Biochemist: The target is a putative addiction module antidote protein from Ottowia beijingensis, possibly one domain of it, and the binder is an 82-residue minibinder.

Target sequence: MALELQDEQRTIRIKTRPFDMANYLGSEAEITEYLRQALEDGDPAELAAALGDIARARGMTQLARDTGLSRESLYESLSGERAPSSETLFKVIRAMGYKLSLQARP

Starting binder: MSKFEKEDISLRFAVARMYFYQFYGRRNSAKIIKYPDGSLELSEEFLEEFLKELKEMLKKRGFSEEAIERGVEFFKEMLLEQ

Modelled complex:
Amino acid sequence: MALELQDEQRTIRIKTRPFDMANYLGSEAEITEYLRQALEDGDPAELAAALGDIARARGMTQLARDTGLSRESLYESLSGERAPSSETLFKVIRAMGYKLSLQARP
Amino acid sequence: MSKFEKEDISLRFAVARMYFYQFYGRRNSAKIIKYPDGSLELSEEFLEEFLKELKEMLKKRGFSEEAIERGVEFFKEMLLEQ
């Protein structure tokens, strides 16, 4: 009884709007900052998801053409469910017109 | 692009990324019940801790108190917009 009442009294239900990060990626400055932050954290699955968001904002069909991967393979690899292969990451980053460089962390 | 525009972009993505991974993300789904109508059910303690962690993260990244307040308002816009 007390545990159930405590849990019920401490929960709330809130209405949210649909969220898609691609809707916030309308400029190169936004895309570049989004990628910078995703790389800073060092989470490979989050980086894959960030690249997926950018691909949807720019066009998944064109990315597939430029990487030589199927749209299905890109969707799965960039879903953020798991870390993609390093080969896929480099192909996607290169196709998007970026390159990786290293900077020592402060 | 101006210094203020660059800070605002950086702030919005810092907030959006934390919101995405904590509320919609694959890492915290056990603490949030998602309903088909798009509403979320969660404890007030989780929301309070999230807001505290959000402010601490923004402070650690060097945002001013005024920018942190804008970040909290942006989070509310994402969460409560109907």

Where is the site?

Structural biologist: It spans the target's strand from T11 to K15, the loop after it, and a helical surface from M21 to D53. The binder lays its second strand along the former and its first helix across the latter. All structures and binding effects here are computed, not measured.

Biochemist: What would you expect F to M at position 13 to do to binding?

Structural biologist: Probably strengthen it. In the binder's first helix, F13 rests on target M21, Y24, L25, E30 and Y34. Methionine keeps M21 and Y34 and adds E33, while binder R12 gains a salt bridge to target E30. A flexible hydrophobic chain may let the helix settle better than a rigid ring does. This mutant becomes the incumbent, the best design so far.

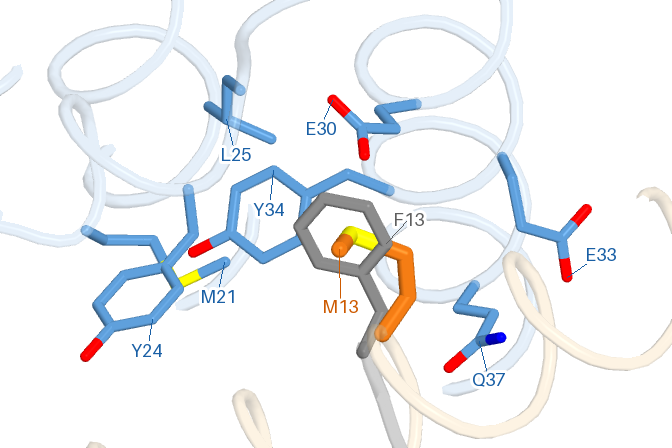
F to M at position 13, with the old side chain gray, the new one orange, and target residues including M21, E33 and Y34 blue. The close-ups each come from a single predicted structure, whose polar contacts are dashed; the text counts only contacts that most of the models share.

Biochemist: How does F to Q at position 20, with L to F at position 47, change binding?

Structural biologist: It is predicted to boost binding. F20, in the first helix, only packs against target F19; glutamine also reaches target M21 and hydrogen-bonds to Y34 and D53. In the second helix, L47 grazes target I12, whereas phenylalanine packs against it. An amide suits polar partners and a ring suits isoleucine, so either substitution could be responsible. Both join the incumbent.

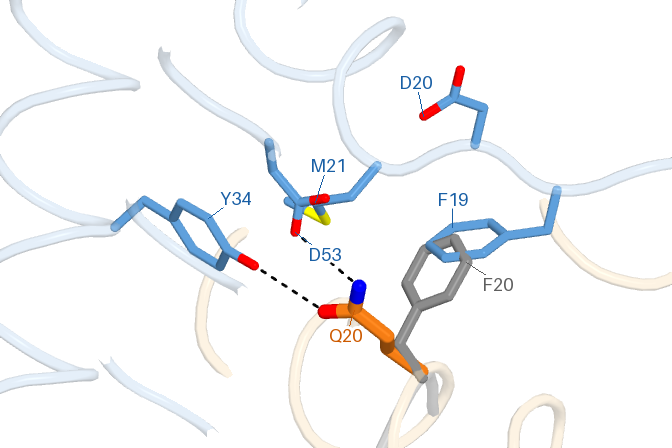
F to Q at position 20, with target F19, M21, Y34 and D53.

Biochemist: Does R to P at position 12, with L to M at position 42, improve or worsen binding?

Structural biologist: It worsens predicted binding greatly, so the incumbent stays. Proline loses the salt bridge to target E30 and may distort the first helix. On the binder's strand, M42 keeps leucine's backbone bond to target I12 and its packing on I12 and I14. I suspect the proline, though the pair cannot prove it.

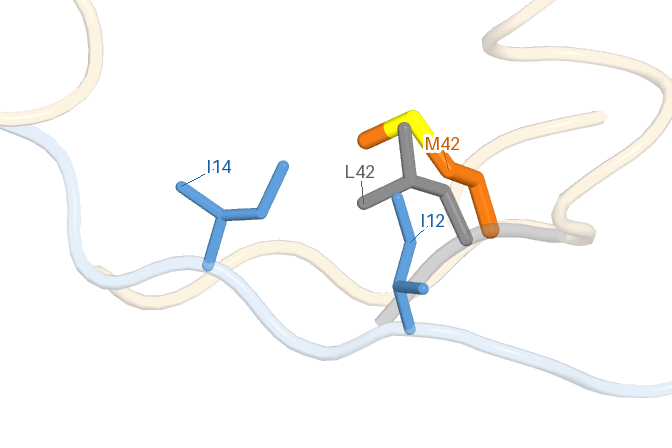
L to M at position 42, with target I12 and I14.

Biochemist: Does the mutant with Y to L at position 21 bind less or more avidly than the incumbent?

Structural biologist: About equally, by prediction, so it is not kept. Both side chains lean from the first helix onto target E46, suggesting that the ring and hydroxyl add little.

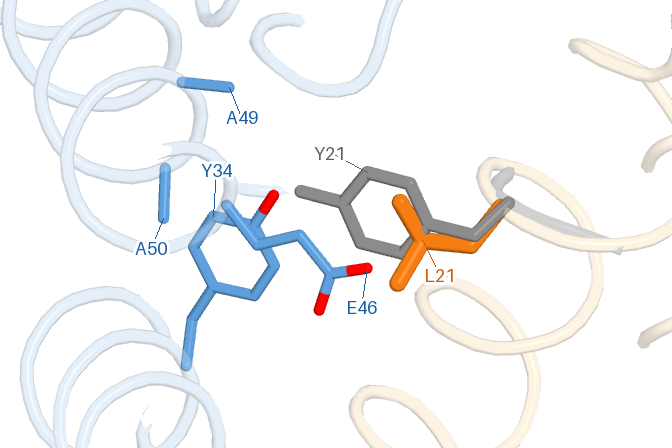
Y to L at position 21, with target Y34, E46, A49 and A50.

Biochemist: What should E to W at position 44 do?

Structural biologist: Probably nothing, and the incumbent stands. At the start of the second helix, tryptophan keeps glutamate's backbone bond to target R10 and its packing on R10 and I12, and adds target L5. Binder G38 loses its bond to target T16, so gains and losses may cancel.

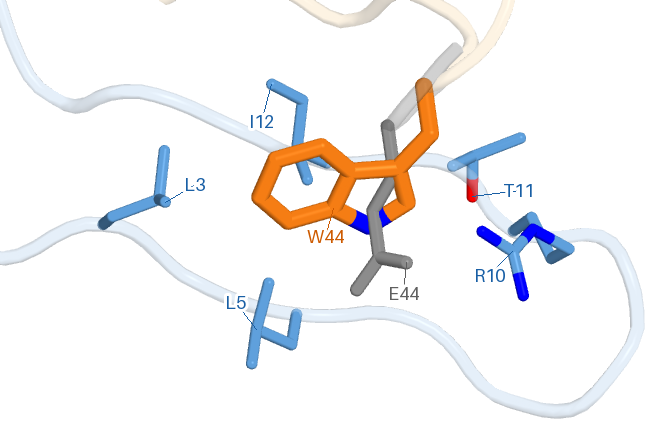
E to W at position 44, with target L5, R10 and I12.

Biochemist: How does I to E at position 9 affect binding?

Structural biologist: It erodes predicted binding severely and is dropped. I9, in the first helix, lies against target A29, E30 and E33; glutamate keeps only A29 and E30. It replaces a hydrophobic side chain with a negative charge beside two target glutamates, which probably repel it.

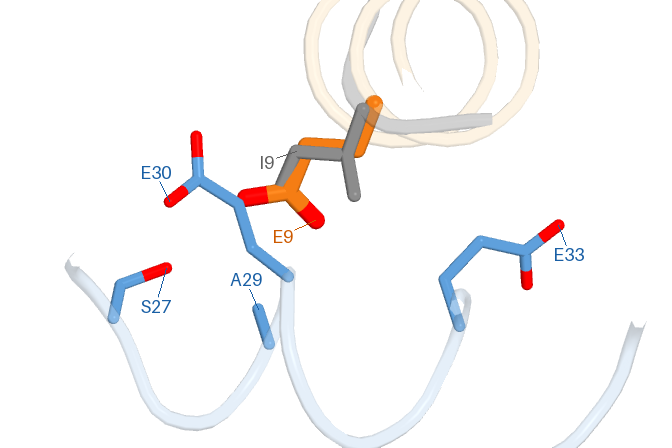
I to E at position 9, with target A29, E30 and E33.

Biochemist: Is R to L at position 12 better or worse?

Structural biologist: Far worse in the prediction, so arginine stays. Leucine merely brushes target Y24 and cannot form the salt bridge to E30; binder Q20 also loses its bond to target D53. Since leucine is comfortable in helices, the missing positive charge is a plausible cause shared with the proline mutant.

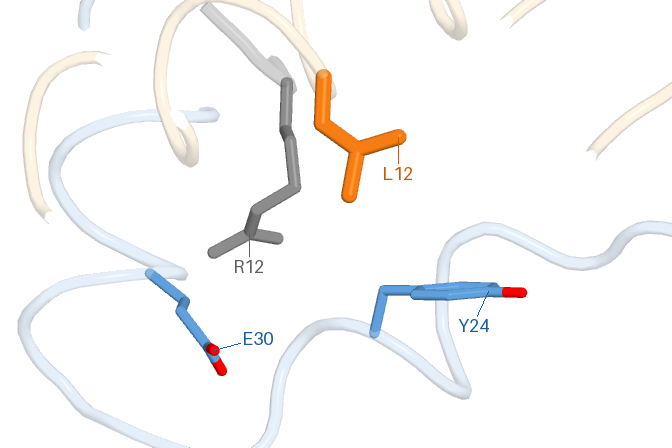
R to L at position 12, with target Y24 and E30.

Biochemist: How avidly does the mutant with Y to M at position 19 and E to D at position 77 bind?

Structural biologist: About as avidly as the incumbent, the model says, and neither is kept. Methionine takes over tyrosine's packing from the first helix onto target F19. In the third helix, aspartate retains glutamate's backbone hydrogen bond with target R17. Each seems an adequate stand-in.

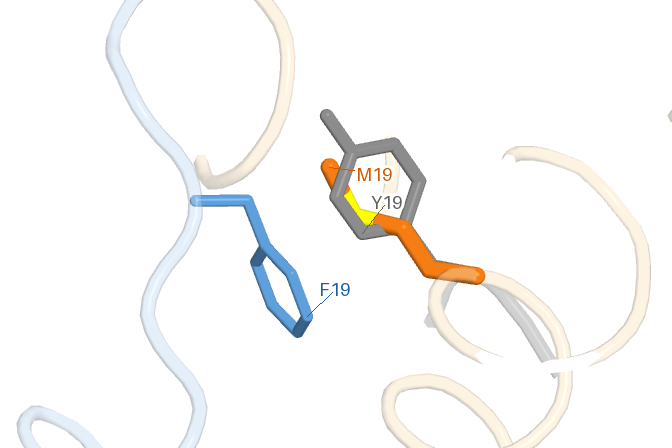
Y to M at position 19, with target F19.

Biochemist: What do you expect from I to F at position 9 with L to W at position 40?

Structural biologist: Probably much weaker binding, so both are discarded. F9 touches the same target residues as isoleucine, but the binder's strand slips by two residues. Position 40 pairs with target T16 instead of I14, binder L42 with target I14 instead of I12, and binder E44 with target I12 instead of R10. Tryptophan's bulk may force that shift, although F9 could contribute to the loss.

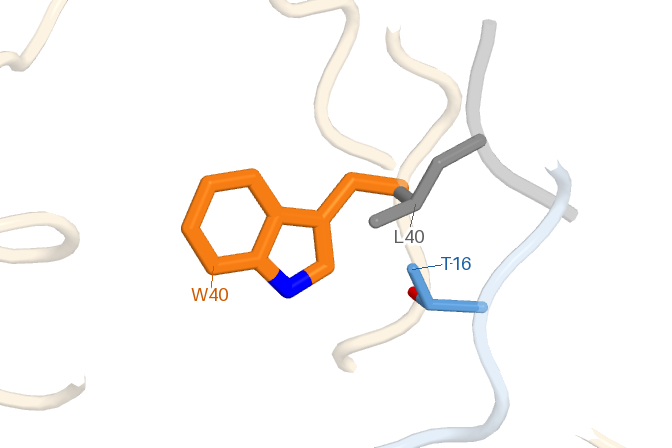
L to W at position 40, with target T16 and the old binder laid onto the new pose.

Biochemist: How does S to T at position 43 change binding?

Structural biologist: It leaves predicted binding about as is, and serine stays. On the binder's strand, serine hardly reaches target R10 and T11, while threonine packs against T11. Binder Y35 and D37 lose hold of target R13, perhaps offsetting that gain.

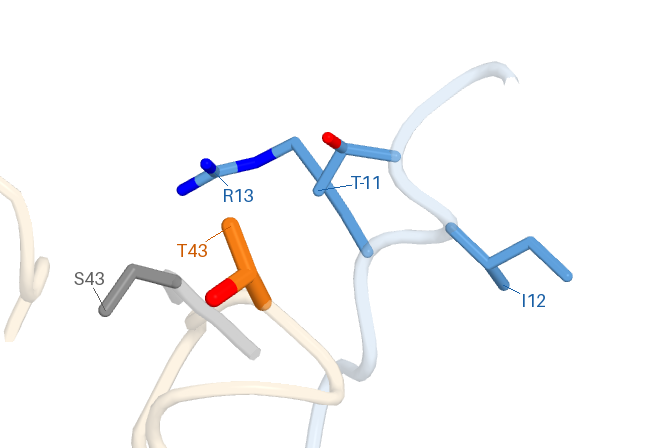
S to T at position 43, with target T11, I12 and R13 and the old binder laid onto the new pose.

Biochemist: Does M to N at position 13 improve or worsen binding?

Structural biologist: It is predicted to worsen it sharply, so methionine remains. In the incumbent, M13 contacts target M21, E30, E33 and Y34. Asparagine keeps only E33 and Y34, and binder R12 loses its salt bridge to target E30. With phenylalanine also behind methionine, this spot appears to favor a side chain that is long, hydrophobic and flexible.

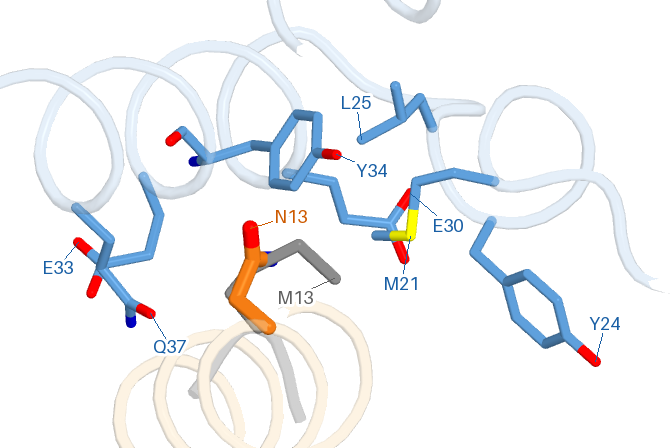
M to N at position 13, with target M21, E30, E33 and Y34.

Biochemist: Does Y to V at position 21 give less or more avid binding?

Structural biologist: About equally avid, as modelled, and it is not adopted. Valine gives up tyrosine's packing on target E46 and makes no steady contact. Together with the leucine result, that suggests this position contributes little.

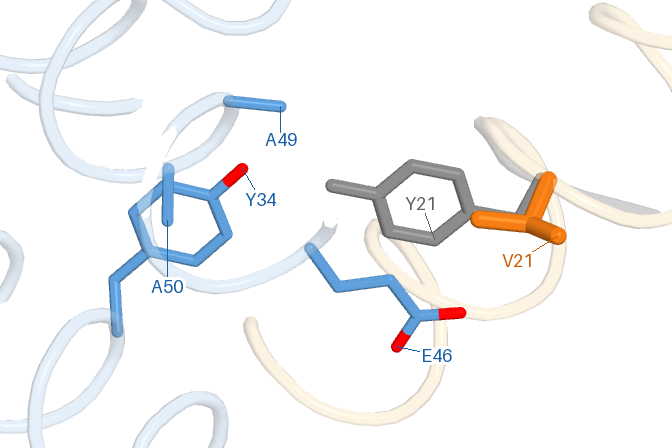
Y to V at position 21, with target Y34, E46, A49 and A50.

Biochemist: What would D to A at position 37 with L to F at position 40 do?

Structural biologist: Probably weaken binding, so the incumbent holds. Alanine removes a binder loop's salt bridge to target R13. F40 keeps leucine's backbone bond to target I14 and packing on T16, but binder E77 and L79 lose their bonds to target R17. The salt bridge also disappears in the neutral T43 mutant, so ring bulk may matter, but neither substitution is isolated.

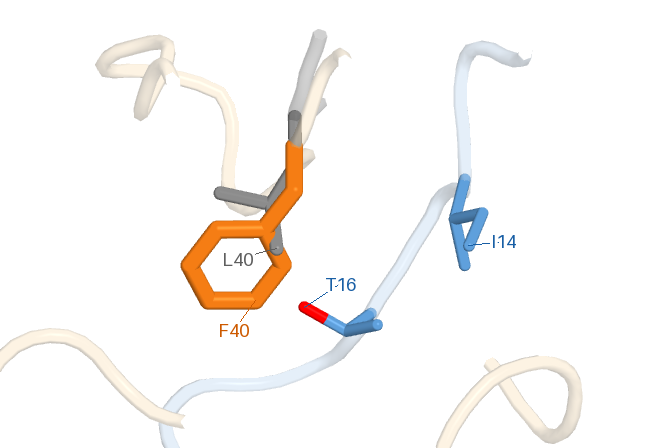
L to F at position 40, with target I14 and T16.

Biochemist: How does R to E at position 61, with E to S at position 81, alter binding?

Structural biologist: Predicted binding barely moves, and neither is carried forward. Position 61, in the second helix, loses its hydrogen bond to target Q37. Position 81, in the tail, loses its backbone bond and packing with target K15. Binder R26 gains a salt bridge to target D53, which may compensate.

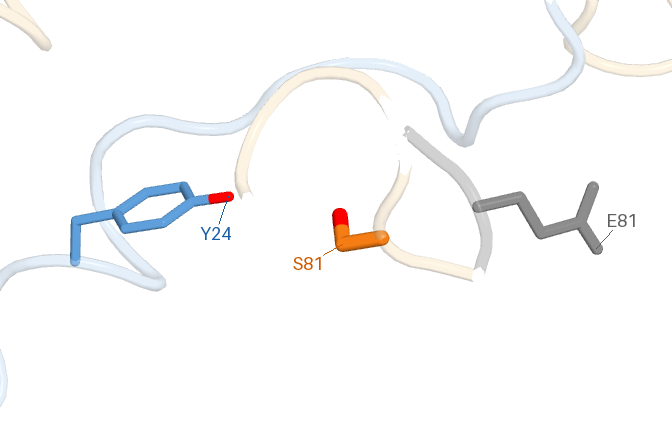
E to S at position 81, with target Y24 and the old binder laid onto the new pose.

Biochemist: Does L to V at position 40, with E to S at position 41, help or hurt?

Structural biologist: Neither; it looks neutral in the model, and the incumbent is unchanged. Valine, well suited to strands, keeps the backbone bond to target I14 and packs on I14 as well as T16. Serine loses glutamate's hydrogen bond and packing with target T11. The preserved strand pairing may matter more than those details.

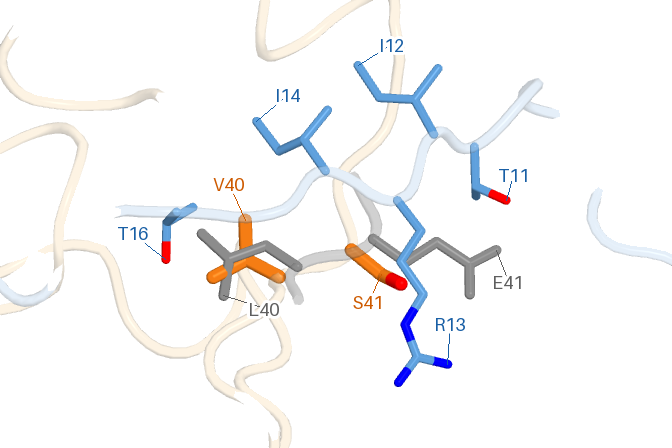
L to V at position 40 and E to S at position 41, with target T11 through I14 and T16.

Biochemist: Is binding less or more avid with E to Q at position 77?

Structural biologist: The prediction is about equal, so glutamate stays. Glutamine makes no steady contact, and binder positions 77 and 79 both lose backbone bonds with target R17. Binder Y24 gains a hydrogen bond to the backbone of target F19, so the R17 bonds seem replaceable.

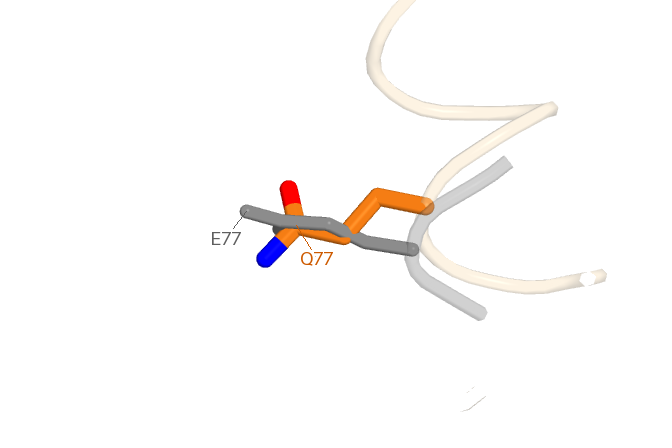
E to Q at position 77, with no target residue close enough to be drawn.

Biochemist: Which design is best overall?

Structural biologist: The incumbent, with F to M at position 13, F to Q at position 20 and L to F at position 47. It is predicted to bind far better than the starting design, with a confidently modelled interface.

Final binder: MSKFEKEDISLRMAVARMYQYQFYGRRNSAKIIKYPDGSLELSEEFFEEFLKELKEMLKKRGFSEEAIERGVEFFKEMLLEQ

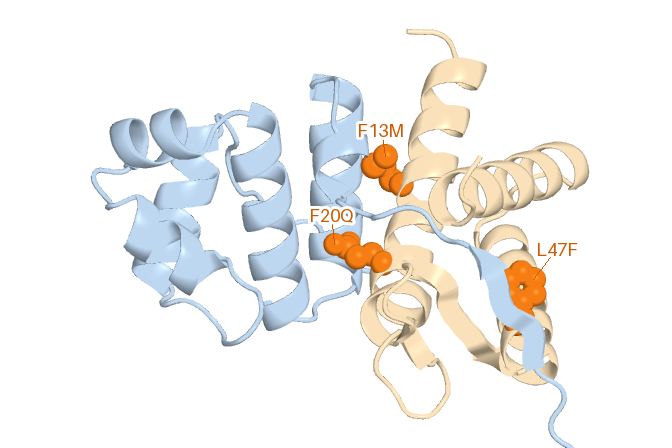
The whole final complex, with the target pale blue, the binder pale orange and side chains that differ from the start as orange spheres.

Biochemist: So what does this target want from a binder?

Structural biologist: The predictions favor a helix suited to an acidic surface with hydrophobic patches. That means isoleucine at binder position 9 against target A29, E30 and E33, arginine at 12 for target E30, and methionine at 13 against target M21 and Y34. Binder S10 and R17, never varied, add polar links to target E33, Q37, D41 and E46. Glutamine at 20, facing target Y34 and D53, and phenylalanine at 47, on target I12, are favored as a pair.

They also favor keeping binder positions 40, 42 and 44 paired with the backbone of target I14, I12 and R10, with leucine or valine at 40. Binder positions 21, 43 and 77 tolerate the substitutions tried, as does the side chain at 44. Avoid a negative charge at 9, losing the arginine at 12, a short polar residue at 13 and, more tentatively, a bulky ring at 40.